Refining a minibinder against a Larsenimonas quinol monooxygenase

The starting design is a 64-residue minibinder with this sequence: MLSRRELEALLRRLYREYQRYAFENIFATEVKQRLRRALLRAIAEGRSYEELQRAFDRILEEAQ

Its target is a quinol monooxygenase from Larsenimonas: MSITVIATIEAEEAHEKTVEKALRDVVSPSRDDAGCEMYVLSRDEDNSSLFVMLERWKDRSALKAHEQTPHYKTLMSTLKGKLVSVDIQVLDVLI

Co-folded model of the target and the binder:
């Protein structure tokens, strides 16, 4: 069963550009990860520090494997200490 | 005494702080889902901030 992940990430204002670059840089290698069906970075039109990553994975195993990749770990290392808040939703795809 | 809406806002703020920690420290997705389920249960049952914080602490401790 494929899944949707919505990660809503708010950067500290002082780190907005650093966080955006790190999020941009993770997209291409993540799209190449096995089982990745979609990986799209967006930014709120009014709050330039508020980012949303919209992902789709073939199954939970694909998502788990993604979290173990060097590019994912590099992203986390770069983001640590630079965020205001995170919300994560993992959704079963119904249609 | 907090209104239902005010309590929910407080619980969601606590959740976002714990989720940020779990995200930054590369906890498994199952752990992040457990945090969200604990939040939703606490909102539905009207649990206190302290009760939810204890539940979140247990979730993270069990994952380490």

All structures and binding outcomes described here are computed by a model, not measured.

The binder meets the target with two helices. On helix 1, Tyr15, Arg16, Gln19 and Arg20 follow the target's Leu83 to Ile88, a stretch that is mostly strand. Binder Phe23 sits among the hydrophobic target residues Ile9, Met76, Leu79, Leu83, Val86 and Ile88, while binder Glu24 and Asn25 meet a target loop at Lys80. On helix 2, Thr29 reaches target Leu63 and Glu67, Lys32 touches target Ile88, Gln33 spans target Arg60 and Val90, and Arg36 rests against target Gln89. Every replacement below is made in the binder, and the starting design is the first running best.

1. The model suggests that Arg36Leu leaves affinity for the target far lower than before. Arginine on helix 2 lies against target Gln89, whereas the leucine candidate cannot be placed reliably on the target. A shorter, nonpolar side chain probably lacks the reach and hydrogen-bonding groups that suit this polar spot.

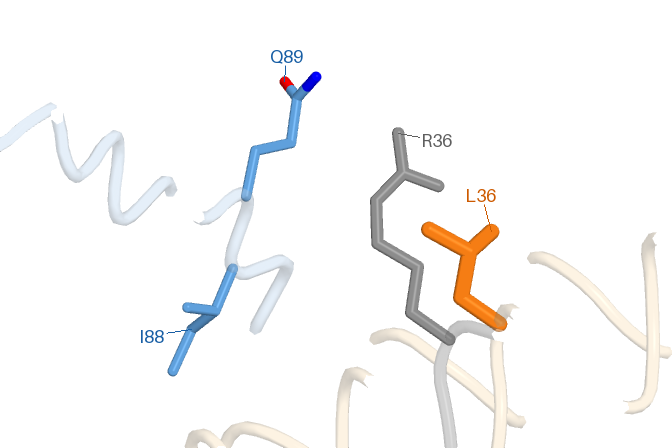
Arg36Leu, overlaid on the earlier pose, is shown near target Ile88 and Gln89, with the old side chain gray, the new one orange and target residues blue. These views use one predicted model apiece and draw its polar contacts as dashes; the text follows the consensus of the predictions, so the two can differ.

2. Next to the running best, the candidate with Ile26Tyr, Glu30Asp and Gln33Asn is predicted to bind about equally well. In the binder's loop, Tyr26 reaches target Lys73 and Met76, where isoleucine has no lasting contact. Binder Asn33 trades a hydrogen bond to target Arg60 for one to the backbone of target Val90, and neither acid at position 30 engages steadily. Gains and losses may cancel, and these replacements are not kept.

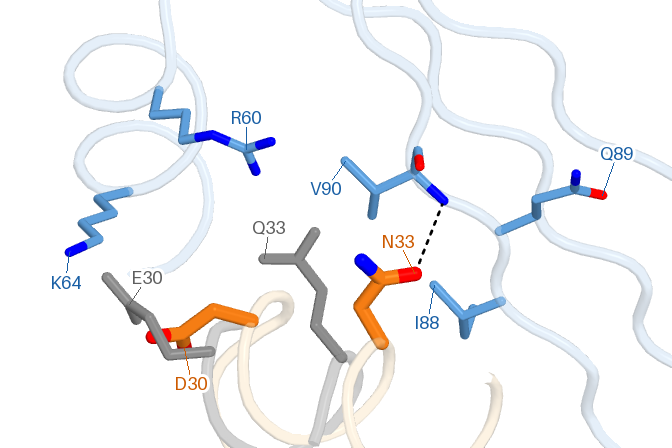
Gln33Asn and Glu30Asp are shown with target Arg60, Lys64 and Val90.

3. For Asn25Asp, the predicted direction of binding is steeply downward. Asparagine, at the end of helix 1, hydrogen-bonds to target Lys80, but with aspartate the binder's placement becomes uncertain. An acid might be expected to pair well with lysine, so the contacts do not explain this result.

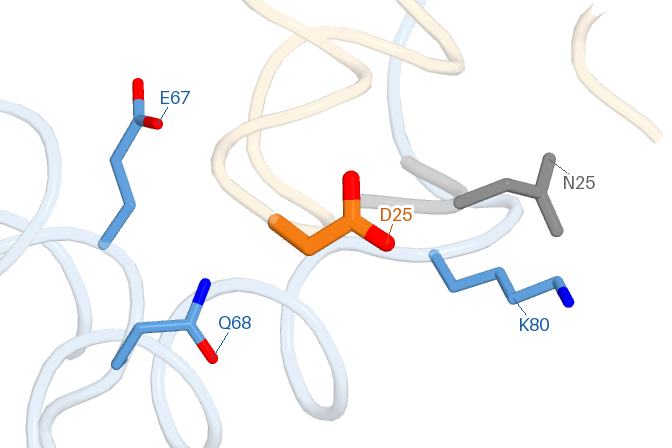
Asn25Asp, overlaid on the earlier pose, is shown with target Glu67, Gln68 and Lys80.

4. The model suggests that Arg16Glu lowers affinity. Arginine on helix 1 leans on Ser85 of the target strand, while the glutamate candidate has no dependable bound arrangement. The replacement shortens the side chain and reverses its charge, so a negative group may be unwelcome here, although no contact shows a repulsion.

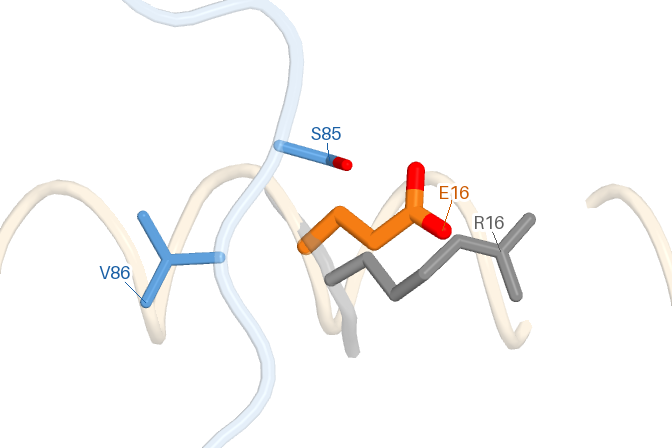
Arg16Glu is shown beside target Ser85 and Val86.

5. Compared with the running best, the candidate with Phe23Pro, Glu24Ser and Glu30Thr is expected to bind far worse. Beforehand, binder Phe23 fills the hydrophobic patch, Glu24 meets target Lys80 and Gly81, and Glu30 has no steady partner. Afterward, the model cannot settle on an interface. Proline removes the ring and tends to break helices, making it a likely cause, though its effect is not isolated.

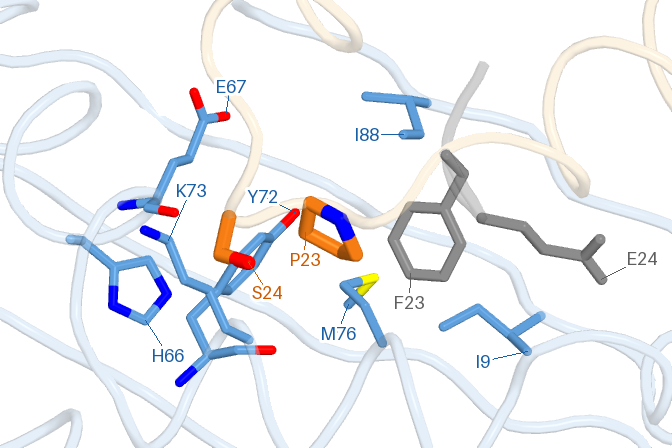
Phe23Pro and Glu24Ser, overlaid on the earlier pose, are shown with target Ile9, Tyr72, Met76 and Ile88.

6. With Phe23His, computed binding moves sharply downward. The phenyl ring nestles among target residues including Met76, Leu79 and Val86, whereas the histidine candidate finds no convincing fit. Histidine is aromatic too, but smaller and more polar, which suggests that this patch needs hydrophobic surface more than aromaticity alone.

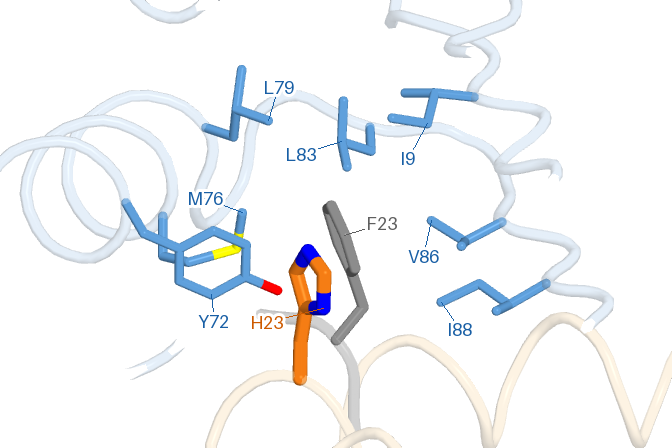
Phe23His, overlaid on the earlier pose, is shown among target Ile9, Met76, Leu79, Leu83, Val86 and Ile88.

7. The model suggests that Gln19Tyr, Ala28Tyr and Arg36Leu together leave affinity far lower. In the running best, Gln19 touches target Val86 and Ile88, loop residue Ala28 grazes target Glu67, and Arg36 meets target Gln89. The new contacts are too uncertain to read. Since Arg36Leu is damaging alone, this candidate says little about either tyrosine.

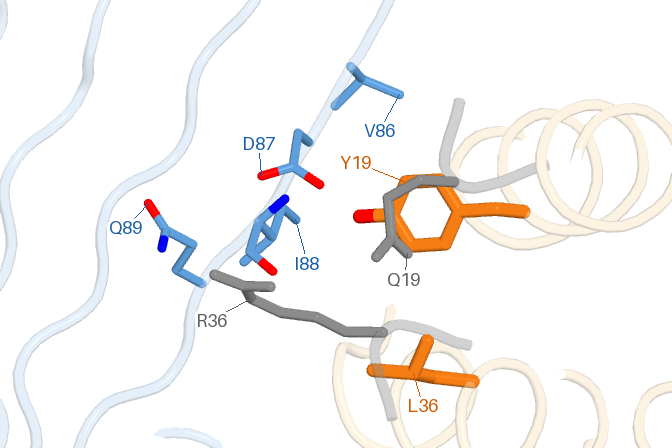
Gln19Tyr and Arg36Leu are shown along target Val86, Asp87, Ile88 and Gln89.

8. Next to the running best, the Arg16Met candidate is predicted to bind better. Methionine lies against target Ser85, as arginine does. Elsewhere, binder Gln33 swaps its hydrogen bond from target Arg60 to the Val90 backbone, and binder Tyr15 loses its bond to the backbone of target Ile88. These shifts do not clearly explain the gain, but positive charge seems unnecessary at position 16. This candidate becomes the running best.

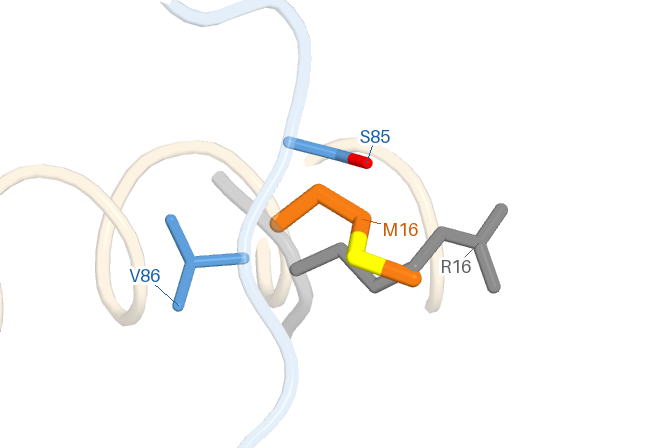
Arg16Met is shown beside target Ser85 and Val86.

9. For Phe23Trp, predicted binding turns strongly downward. Tryptophan still touches target Ile9, Met76, Val86 and Ile88 but gives up Leu79 and Leu83, and binder Arg20 no longer rests on target Val86. The larger ring probably cannot seat in the same way. Taken with histidine, this suggests that shape matters as well as hydrophobicity.

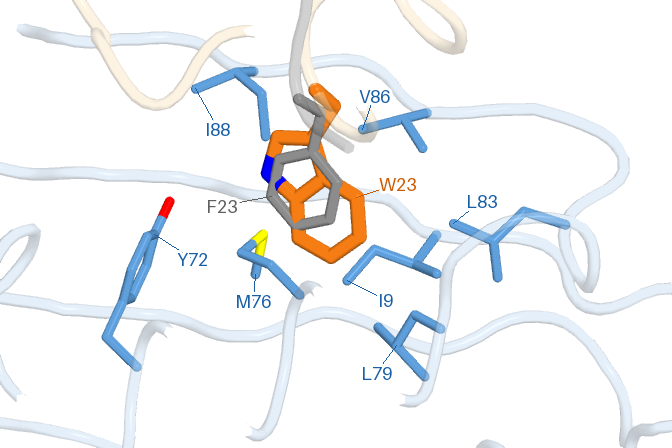
Phe23Trp is shown among target Ile9, Met76, Leu79, Leu83, Val86 and Ile88.

10. The model suggests that Glu24Ala, Ile26Gly and Thr29Ser leave affinity much lower than before. In the running best, these positions touch target Lys80, Met76 and Leu63, respectively, while the candidate has no well-defined binding mode. Each replacement trims a contacting side chain, and glycine may also loosen the loop, but their shares of the loss cannot be separated.

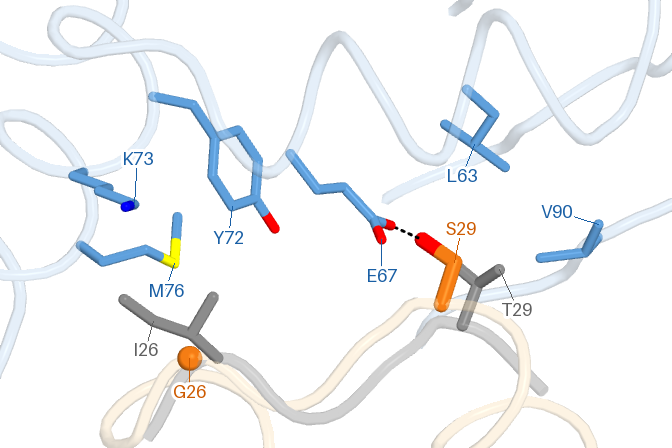
Thr29Ser and Ile26Gly are shown with target Leu63, Glu67, Lys73 and Met76.

11. Against the running best, the candidate with Met16Arg, Gln19Met and Thr29Val is modelled as binding better. The restored Arg16 touches target Ser85 and Val86, with a hydrogen bond between its backbone and that of Val86. Binder Met19 extends its position's contact from target Val86 to Asp87 and Ile88, and binder Val29 adds target Lys64 to Leu63. Elsewhere in the binder, Ile26 gains target Lys73, Lys32 leaves target Ile88, and Gln33 returns its hydrogen bond to target Arg60. Nonpolar side chains at 19 and 29 plausibly suit their hydrophobic neighbours, though no replacement earns the credit alone. All three are carried into the new running best.

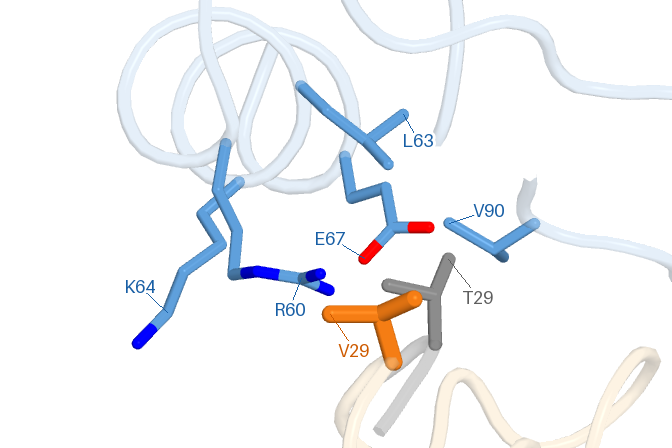
Thr29Val is shown with target Arg60, Leu63, Lys64 and Glu67.

12. With Ile26Lys, the computed direction of binding is sharply downward. Isoleucine in the binder's loop now lies against Tyr72, Lys73 and Met76 of a target helix, and lysine retains Lys73 and Met76 but loses Tyr72. A positive charge beside target Lys73 is probably unfavorable, a reading consistent with the uncharged tyrosine being tolerated in candidate 2.

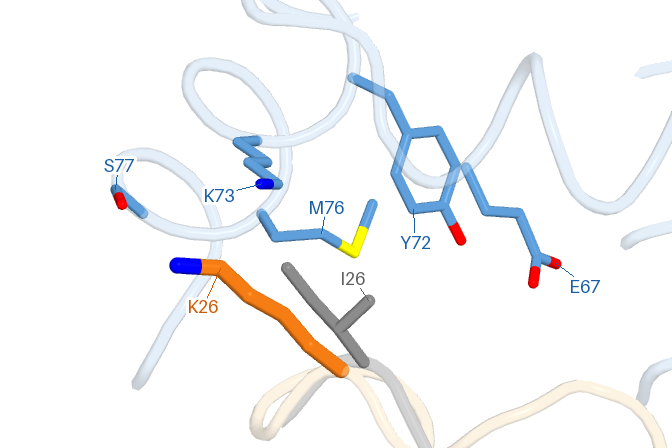
Ile26Lys is shown with target Tyr72, Lys73 and Met76.

13. The model suggests that Tyr15Ser, Phe23Leu and Lys32Tyr greatly reduce affinity. In the running best, Tyr15 hydrogen-bonds to target Asp87, Phe23 occupies the hydrophobic patch, and Lys32 forms a salt bridge with target Glu67. The candidate yields no trustworthy complex. Serine has less reach, leucine offers less surface and tyrosine lacks the positive charge, so any of them could contribute.

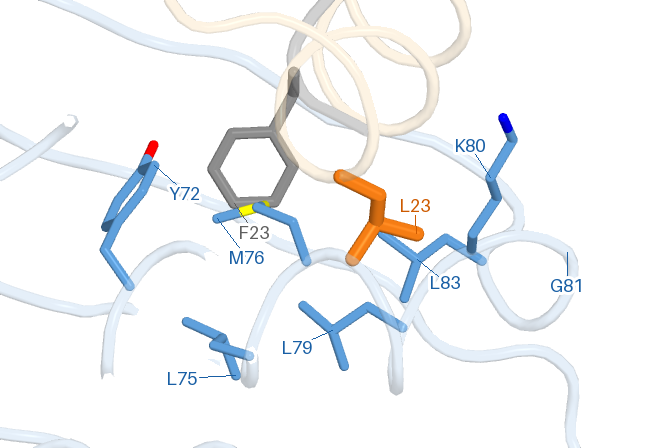
Phe23Leu, overlaid on the earlier pose, is shown with target Met76, Leu79 and Leu83.

14. Next to the running best, the candidate with Arg20Lys, Phe23Met and Glu30Lys is predicted to bind far worse. Before the change, binder Arg20 lies along target Leu83 to Val86, Phe23 fills its patch, and Glu30 forms a salt bridge with target Lys64. Afterward, the binder's position is unresolved. Lys30 may repel target Lys64, and flexible methionine may substitute poorly for a ring, but neither effect is tested alone.

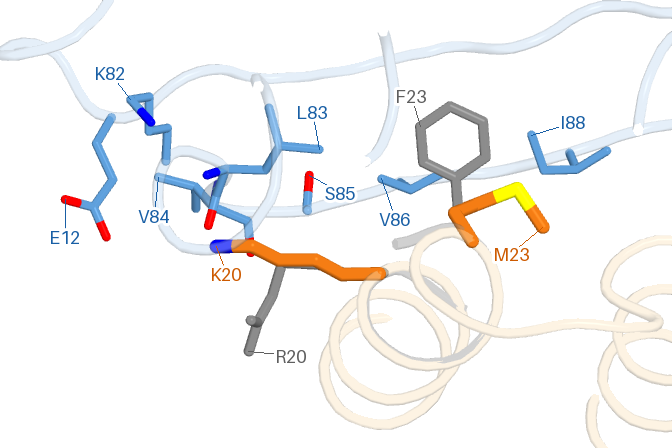
Phe23Met and Arg20Lys, overlaid on the earlier pose, are shown with target Leu83, Val84, Val86 and Ile88.

15. For Arg16Lys, predicted binding stays about level. Lysine keeps the contact with target Ser85 but loses both the packing and the backbone hydrogen bond with target Val86, so these appear dispensable here. A long side chain without negative charge seems sufficient, which fits the methionine and glutamate results too. The running best keeps Arg16.

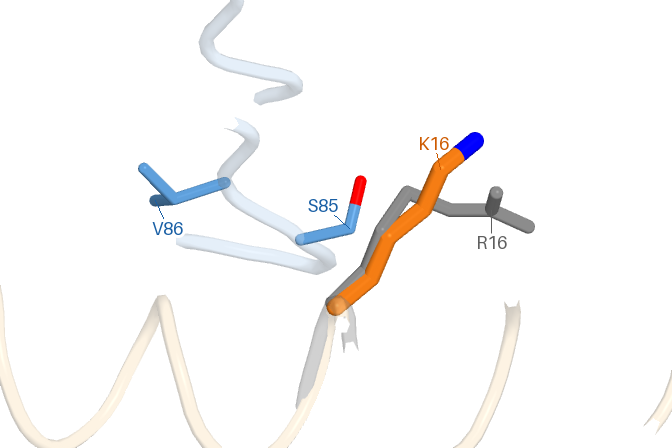
Arg16Lys is shown beside target Ser85 and Val86.

16. The model suggests that Arg20Asn leaves affinity lower than before. Arginine stretches along target Leu83 to Val86 and hydrogen-bonds to the Val84 backbone. Asparagine bonds to the backbones of target Leu83, Val84 and Val86 but packs only against Ser85. Binder Tyr15 and Met19 also lose their packing with target Asp87, and binder Arg16 its backbone bond to target Val86. The added hydrogen bonds apparently do not repay these losses, so Arg20 stays.

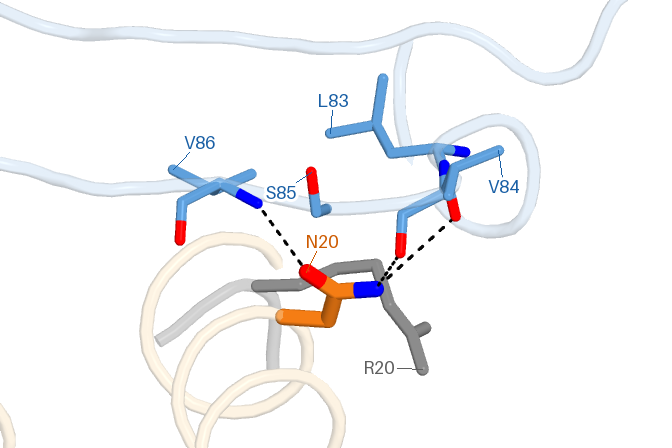
Arg20Asn is shown along target Leu83, Val84, Ser85 and Val86.

The overall best is candidate 11, which is predicted to bind far better than the start and has a confidently modelled interface. Because position 16 returns to arginine, it differs from the start only by Gln19Met and Thr29Val.

Final sequence: MLSRRELEALLRRLYREYMRYAFENIFAVEVKQRLRRALLRAIAEGRSYEELQRAFDRILEEAQ

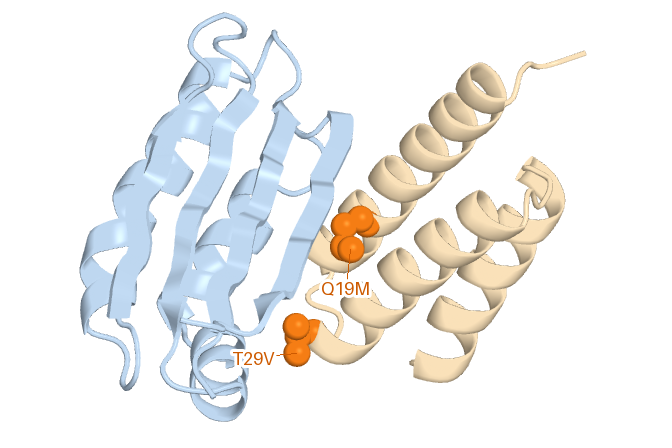
The final complex is shown with the target pale blue, the binder pale orange and the Gln19Met and Thr29Val side chains as orange spheres.

The predictions favor a binder with a hydrophobic centre. Phenylalanine at 23 suits the patch around target Met76, Leu79 and Val86, where both histidine and tryptophan fare much worse. Beside it, the model prefers isoleucine to lysine at 26 and, as a pair, methionine at 19 against the target strand and valine at 29 against target Leu63.

Around that centre, the predictions favor polar side chains with the reach to meet their partners: arginine at 20 along the target strand, asparagine at 25 for target Lys80, and arginine at 36, which in the final design pairs with target Asp87 and Gln89. Binder position 16 accepts arginine, lysine or methionine. Binder Tyr15, Glu30, Lys32 and Gln33 complement target Asp87, Lys64, Glu67 and Arg60, respectively, though none is tested alone. The changes to avoid, by these predictions, are acids at 16 or 25, a positive charge at 26, shorter side chains like those tried at 20 and 36, and giving up the phenyl ring at 23.